The starting design is a 122-residue nanobody (VHH) that sits against a mostly helical face of the J domain of the chaperone DnaJ from Buchnera aphidicola subsp. Cinara cedri. Every structure and binding outcome here is computed, and nothing has been measured.

Target sequence: DYYTTLNISNTASQLDIKRAYKKLAIKYHPDRNQGNKTAEEKFKKIKQAYEILSDTKKRNLYDQYG

Starting nanobody: DVQLVESGGGLVQPGGSLRLSCAASGFTFRYYSMGWFRQAPGKEREFIGAIKAGGGTAFYAVSEKGRFTISRDNSKNTLYLQMNSLRPEDTAVYYCAASVVSTSKAEGYLYWGQGTLVTVSS

Predicted complex (target, then binder):
Amino acid sequence: DYYTTLNISNTASQLDIKRAYKKLAIKYHPDRNQGNKTAEEKFKKIKQAYEILSDTKKRNLYDQYG
Amino acid sequence: DVQLVESGGGLVQPGGSLRLSCAASGFTFRYYSMGWFRQAPGKEREFIGAIKAGGGTAFYAVSEKGRFTISRDNSKNTLYLQMNSLRPEDTAVYYCAASVVSTSKAEGYLYWGQGTLVTVSS
């Protein structure tokens, strides 16, 4: 679940999504977590969640059919 | 620009096999679920199956269970449809499609290819 990945409600605003992404991206950034495979996978999941939720059309499809 | 390009269609005898490919570009392929649809002349577009994003699991229309296999190679940005035991009723234009969800509903897909023709005939 992309909302769970970003630790936000499914009613979150686009601003909330952006803030949640920035917070998690900093925490799990490769520069801060070199060699940590768990952090690397978390970072990839966070980017995927943001790719989908930050685009209103993609988010609407996700909410409707997901 | 997003592109999906199907290939591998052609003429095949009843009982034969065919493997279709769909080359994707213009988006991060592994983030998207992919689907296969087909449309026979004069008929509505029909869902064949879909495969979830990442290294995801495939699911199929009930009528296609057992004959068709969907797979993906994220390193080559390519979606595949293996079709076995082909019948004249499988004659159609086959389309690949991409979305942020895997669904049997055509309306849920963001991007579509132009299609590749499969003809099953003696």
């Amino acid at each position: 679940d992309y909302y769970t990945t970003l630790n936000i409600s499914n009613t979150a605003s686009q601003l909330d999504i952006k803030r949640a992404y920035k917070k998690l991206a900093i925490k799990y950034h490769p520069d801060r977590n070199q060699g940590n495979k768990t952090a690397e996978e978390k970072f990839k999941k966070i980017k995927q969640a943001y790719e989908i939720l930050s685009d209103t059309k993609k988010r609407n499809l996700y909410d409707q059919y997901g | 620009d997003v592109q999906l390009v199907e290939s591998g269609g052609g003429l095949v005898q009843p009982g034969g096999s065919l493997r279709l490919s769909c080359a994707a570009s213009g988006f991060t392929f592994r983030y998207y679920s992919m689907g296969w649809f087909r449309q026979a002349p004069g008929k509505e577009r029909e869902f064949i199956g879909a495969i979830k994003a990442g290294g995801g699991t495939a699911f199929y229309a009930v009528s296609e269970k057992g004959r068709f296999t969907i797979s993906r190679d994220n390193s080559k940005n390519t979606l595949y449809l293996q079709m076995n035991s082909l019948r004249p009723e499988d004659t159609a234009v086959y389309y690949c499609a991409a979305s942020v969800v895997s669904t049997s509903k055509a309306e849920g897909y963001l991007y579509w290819g132009q299609g590749t023709l499969v003809t099953v005939s003696s």

Numbering runs sequentially along each chain, with no antibody scheme. In CDR1, Tyr31 rests on the target's Gln48 and Glu51, and Tyr32 hydrogen-bonds to the target's Glu51 and Lys58. CDR3 uses Val100, Val101, Lys105 and Leu110 to cover a largely hydrophobic patch around the target's Ile52, Leu61, Tyr62 and Tyr65. Each mutant is made from and compared with the best design so far, which I'll call the template.

S99D puts an aspartate in CDR3, in place of a serine that only grazes the target's Leu61. The mutant is a poorer predicted binder. It has no reliable pose to inspect, but a carboxylate beside a leucine would probably lose contact with water and gain little in return.

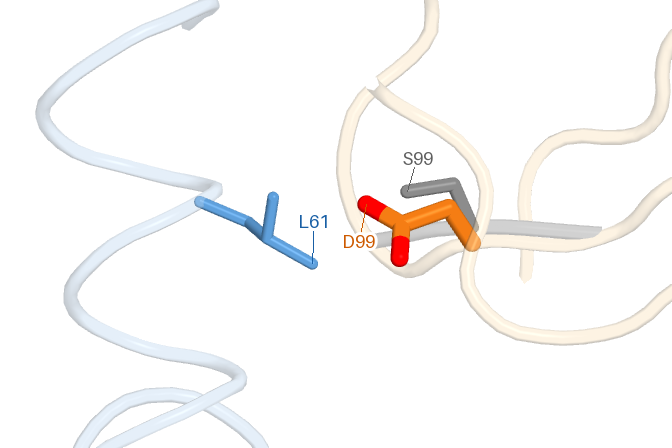
S99D laid onto the template's pose near target Leu61, with the old side chain in gray, the new one in orange and the target in blue. The close-ups each come from a single predicted structure, whose polar contacts are dashed; only those that persist from model to model count as bonds in the text.

K105R exchanges one long, positive side chain for another where the nanobody lies against the target's Tyr65. Predicted affinity is essentially unchanged, so the template keeps its lysine. Arginine rests on the same tyrosine, which suggests that either residue can supply this contact.

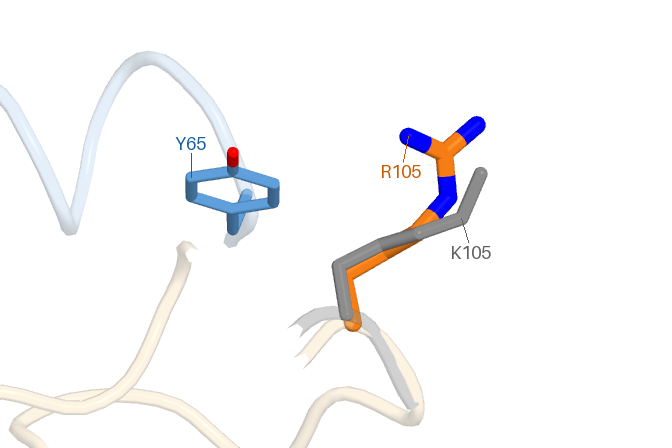
K105R beside target Tyr65.

V101L lengthens a CDR3 valine that touches the target's Tyr62, Tyr65 and Gly66. Predicted affinity falls sharply, and the mutant cannot be placed with confidence. Since leucine is also hydrophobic, the likely problem is its extra reach or different branching.

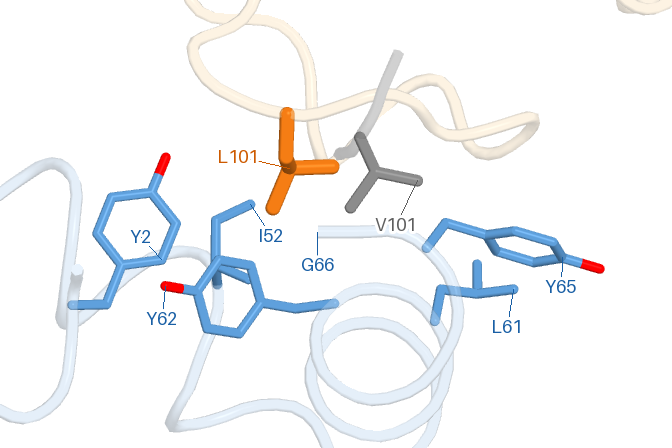
V101L with target Tyr2, Ile52, Leu61, Tyr62, Tyr65 and Gly66.

V100I and G108R come together. Val100 nestles among the target's Ile52, Lys58, Leu61 and Tyr62, while Gly108 just brushes its Leu61 and Tyr65. This mutant scores far below the template and gives no dependable pose. Both mutations add bulk, so crowding is plausible, but the pair doesn't tell us which is responsible.

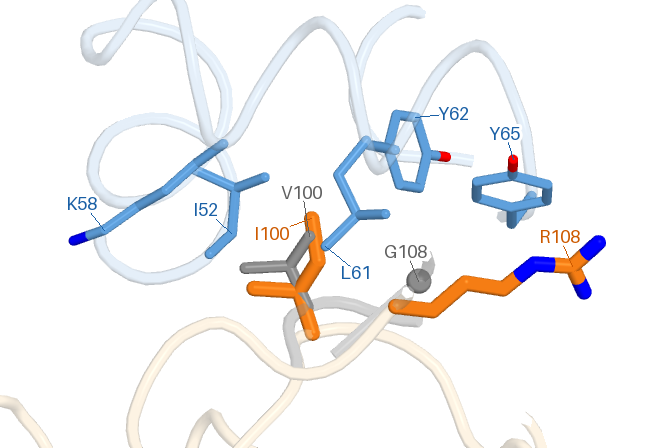
V100I and G108R with target Ile52, Lys58, Leu61, Tyr62 and Tyr65.

In CDR1, Y32K replaces the tyrosine that hydrogen-bonds to the target's Glu51 and Lys58. The result is a much poorer predicted binder whose placement is uncertain. Lysine could in principle pair with the glutamate, but it would also face the target's lysine. A tyrosine hydroxyl can both donate and accept hydrogen bonds, which probably suits these oppositely charged neighbors better.

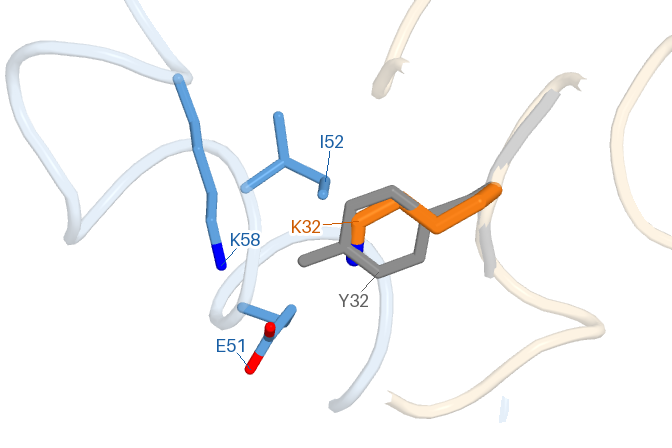
Y32K laid onto the template's pose, with target Glu51, Ile52 and Lys58.

V101Y introduces an aromatic ring where valine meets the target's Tyr62, Tyr65 and Gly66. Predicted affinity drops steeply, and no trustworthy pose emerges. Aromatic rings can pack well together, but only if there is room, and both this mutant and V101L suggest there is little.

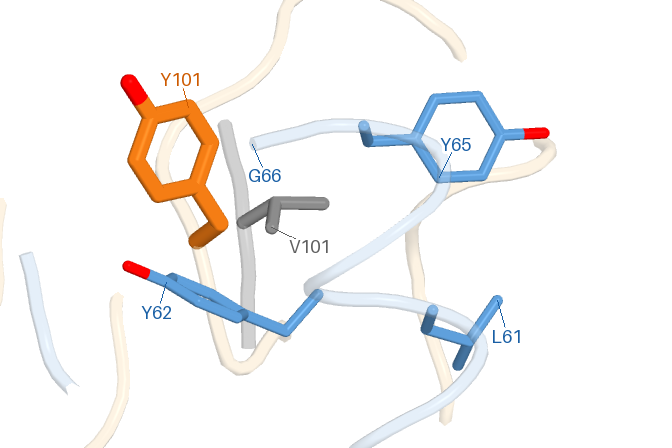
V101Y among target Leu61, Tyr62, Tyr65 and Gly66.

Y31H changes the CDR1 ring that lies on the target's Gln48 and Glu51. It scores below the template. The model is too uncertain to show new contacts, though the smaller, more polar histidine may cover that stretch of helix less well.

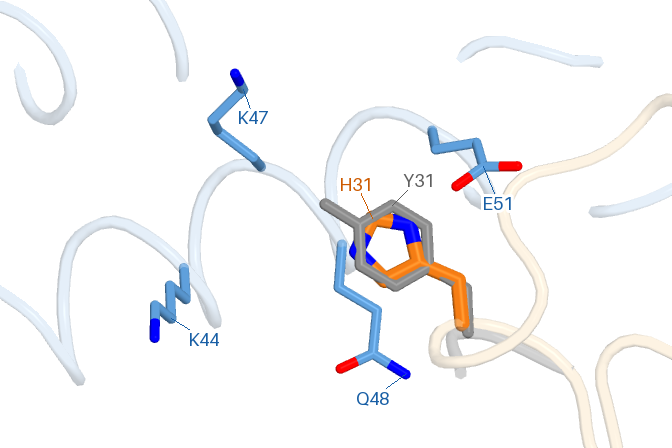
Y31H with target Lys44, Lys47, Gln48 and Glu51.

With V101E, a negative charge takes the place of the valine on the target's Tyr62, Tyr65 and Gly66. This is a far poorer predicted binder, with no settled pose. Glutamate is longer than valine and costly to shield from water, so both size and charge may count against it.

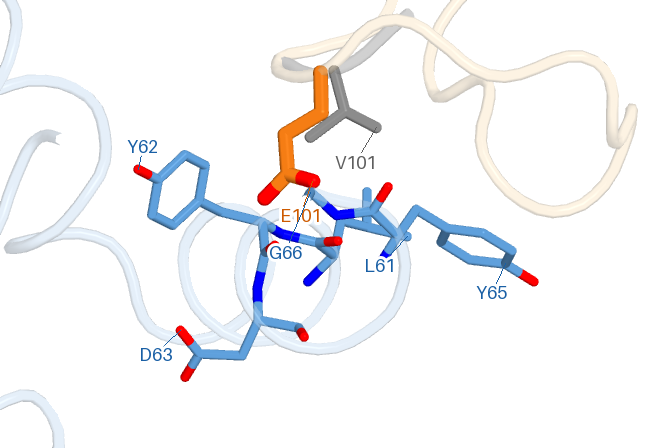
V101E laid onto the template's pose, with target Leu61, Tyr62, Asp63, Tyr65 and Gly66.

V101P and S102G alter that same valine and the adjacent serine, which has no consistent target contact. The mutant scores about level with the template, and neither mutation is carried forward. Pro101 keeps the contacts with the target's Tyr62, Tyr65 and Gly66 and adds Leu61, while Gly102 skims the target's Tyr65. A compact residue seems acceptable at 101, although the flexible glycine may help accommodate it.

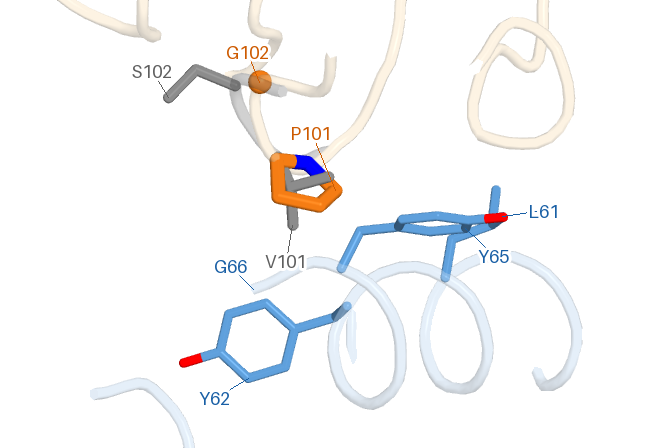
V101P and S102G with target Leu61, Tyr62, Tyr65 and Gly66.

Y32F removes the hydroxyl from the tyrosine bonded to the target's Glu51 and Lys58, and the accompanying Y111D replaces a CDR3 tyrosine in light contact with that same lysine. Predicted affinity falls, and the pose is unreliable. Phenylalanine's side chain cannot make those hydrogen bonds, which could explain the loss, but the aspartate may contribute too.

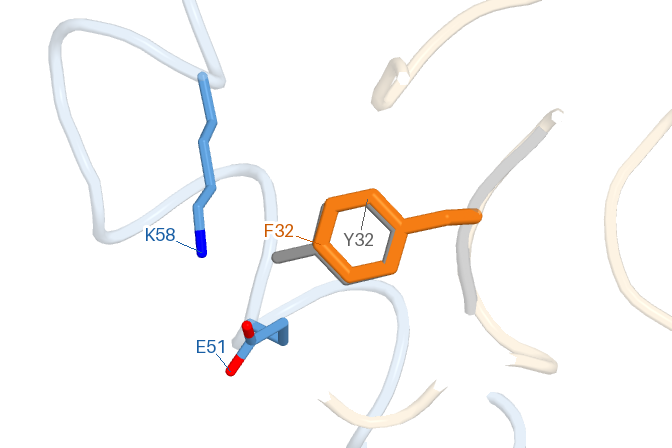
Y32F laid onto the template's pose, with target Glu51 and Lys58.

V100F and K105D change two CDR3 contacts: the valine among the target's Ile52, Lys58, Leu61 and Tyr62, and the lysine on its Tyr65. Together they score below the template, without a convincing pose. The ring may be too large for the valine's space, or the short aspartate may fail to cover the tyrosine. The two effects can't be separated here.

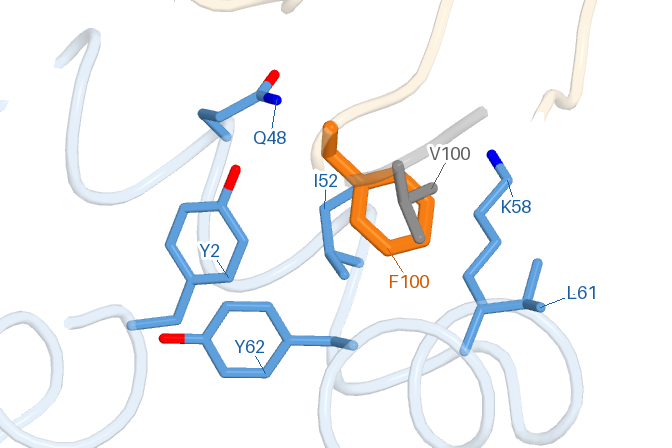
V100F with target Tyr2, Gln48, Ile52, Lys58, Leu61 and Tyr62.

E107P substitutes proline for a CDR3 glutamate that only just reaches the target's Leu61 and Tyr65. The mutant is a better predicted binder and becomes the template. Pro107 touches the same residues just as lightly, so the contacts don't explain the gain. Proline restricts the backbone and may hold the loop in a useful shape, or losing the charge may help.

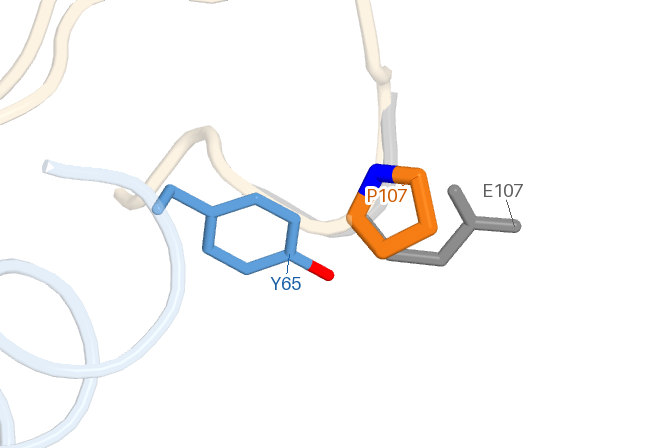
E107P near target Tyr65.

On the template that now carries Pro107, G108F adds a ring where glycine sits lightly against the target's Leu61 and Tyr65. Predicted affinity falls a long way, and the model finds no clear placement. This single mutation suggests that position 108 has little room, which also fits the earlier mutant containing G108R.

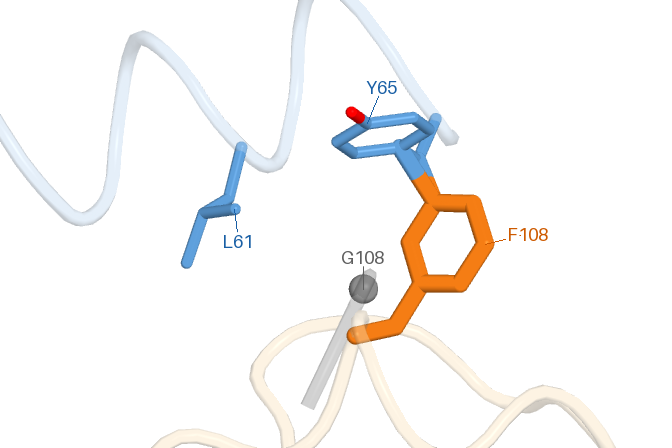
G108F with target Leu61 and Tyr65.

L110F replaces the CDR3 leucine that leans on the target's Lys57 and Leu61. It scores far below the template, leaving no pose worth interpreting. A broad, rigid ring presumably fits badly where the branched leucine sat, even though both are hydrophobic.

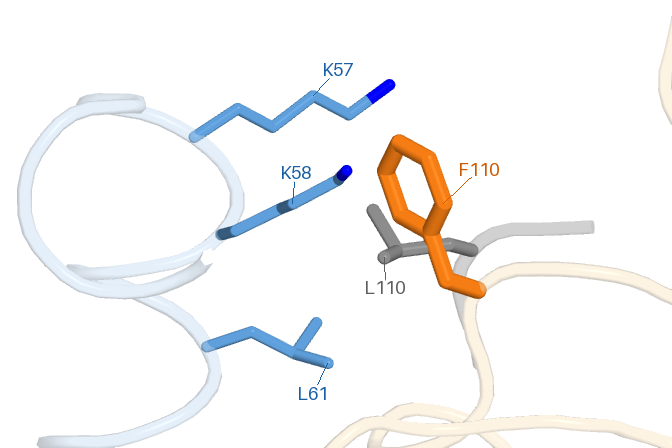
L110F with target Lys57, Lys58 and Leu61.

Y32E puts an acid in place of the tyrosine that links the target's Glu51 and Lys58. The mutant is a much poorer predicted binder, and its contacts can't be assigned. It looks like the mirror image of Y32K: either charge would attract one partner and repel the other, and both mutations lose the ring.

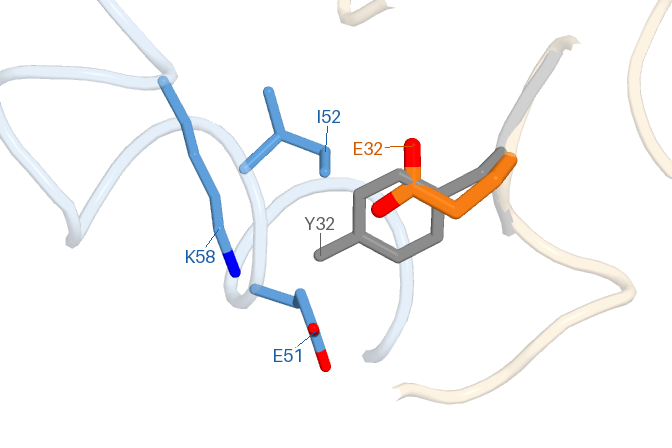
Y32E laid onto the template's pose, with target Glu51, Ile52 and Lys58.

V101S and G108A shrink the valine on the target's Tyr62, Tyr65 and Gly66 and add a methyl to the glycine near its Leu61 and Tyr65. Predicted affinity rises, and both mutations join Pro107 in the template. Ser101 stays against the target's Tyr65 and Gly66 but gives up Tyr62, while Ala108 now packs against that same Tyr65. In CDR1, Tyr32 gains contact with the target's Ile52. The methyl may fill a small gap while the serine lets the nanobody settle differently, but neither mutation is tested alone.

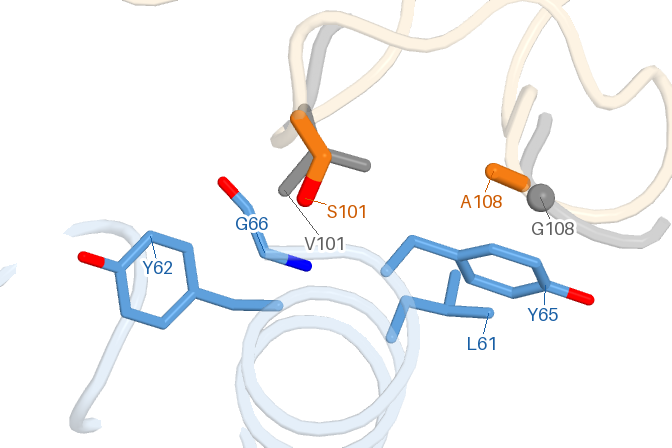
V101S and G108A with target Leu61, Tyr62, Tyr65 and Gly66.

Y32K is now made on this template, where Tyr32 touches the target's Ile52 as well as bonding to its Glu51 and Lys58. The fall in predicted affinity is again large, with no credible pose. The CDR3 mutations apparently haven't eased the dependence on this tyrosine.

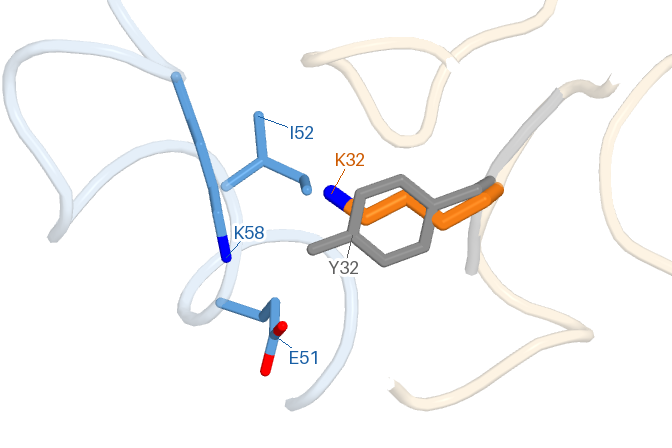
Y32K laid onto the updated template's pose, with target Glu51, Ile52 and Lys58.

L110E and Y111W replace the leucine on the target's Lys57 and Leu61 and the tyrosine at the edge of its Lys58. This mutant scores below the template. Glu110 forms a salt bridge with the target's Lys58, and Trp111 only brushes that lysine, while the nanobody's Tyr32 loses its hydrogen bond to it. The salt bridge probably doesn't repay the lost packing and hydrogen bond, though the tryptophan's share is unknown.

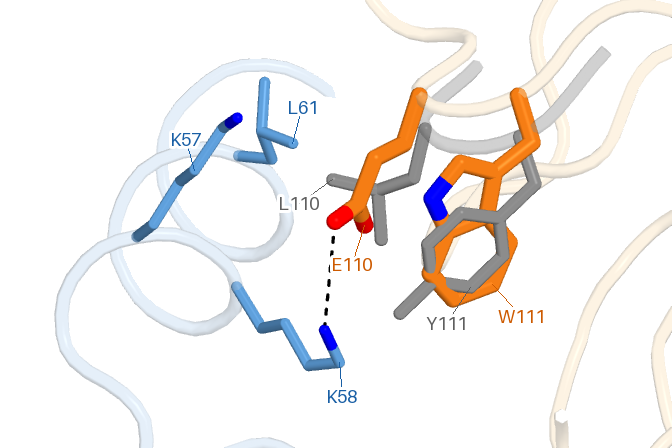
L110E and Y111W with target Lys57, Lys58 and Leu61.

R30S shortens a CDR1 arginine that makes no lasting contact with the target. The mutant scores above the template and takes its place. Ser30 makes no lasting contact either, so direct contacts offer no explanation. One possibility is that removing a positive charge eases repulsion from this lysine-rich face.

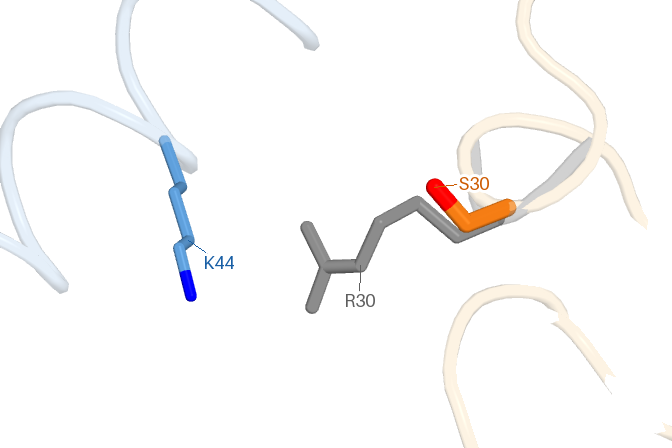
R30S with target Lys44.

The best design overall carries R30S, V101S, E107P and G108A. It is a far better predicted binder than the start, although confidence in its modelled interface is only moderate.

Its sequence: DVQLVESGGGLVQPGGSLRLSCAASGFTFSYYSMGWFRQAPGKEREFIGAIKAGGGTAFYAVSEKGRFTISRDNSKNTLYLQMNSLRPEDTAVYYCAASVSSTSKAPAYLYWGQGTLVTVSS

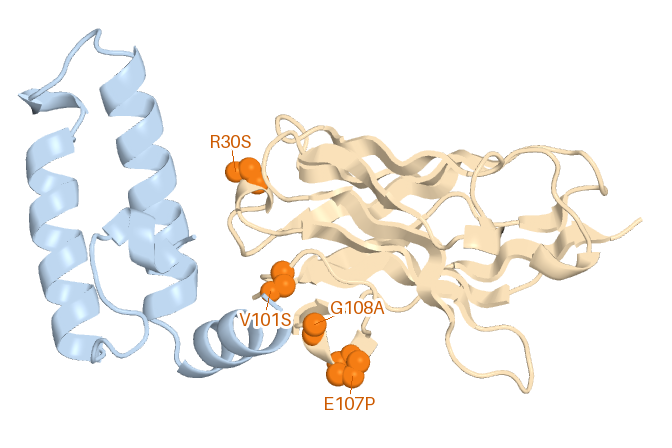
The whole final complex, with the target in pale blue, the nanobody in pale orange and the side chains of R30S, V101S, E107P and G108A as orange spheres.

Against this target, the predictions favor keeping both CDR1 tyrosines. In the final model, Tyr31 covers the target's Lys47, Gln48 and Glu51 and makes a backbone hydrogen bond to Gln48. Tyr32 bridges the target's Glu51 and Lys58 while resting on Ile52, and replacing it with either charge is heavily penalized.

In CDR3, they favor aliphatic side chains of modest size: Val100 among the target's Ile52, Lys58, Leu61 and Tyr62, and Leu110 over its Lys57, Lys58 and Leu61. The case for valine is less direct, since it is only changed in double mutants. Around the target's Tyr65, the preference is for compact residues at nanobody positions 101 and 108, with lysine or arginine at 105. Serine with alanine is the best pairing tried, and in the final model Ser101 also hydrogen-bonds to the backbone of the target's Gly66. At the margins, the predictions prefer proline at 107 and serine at 30. They argue against added bulk at 101, 108 or 110, and against acidic side chains facing the hydrophobic patch around the target's Leu61.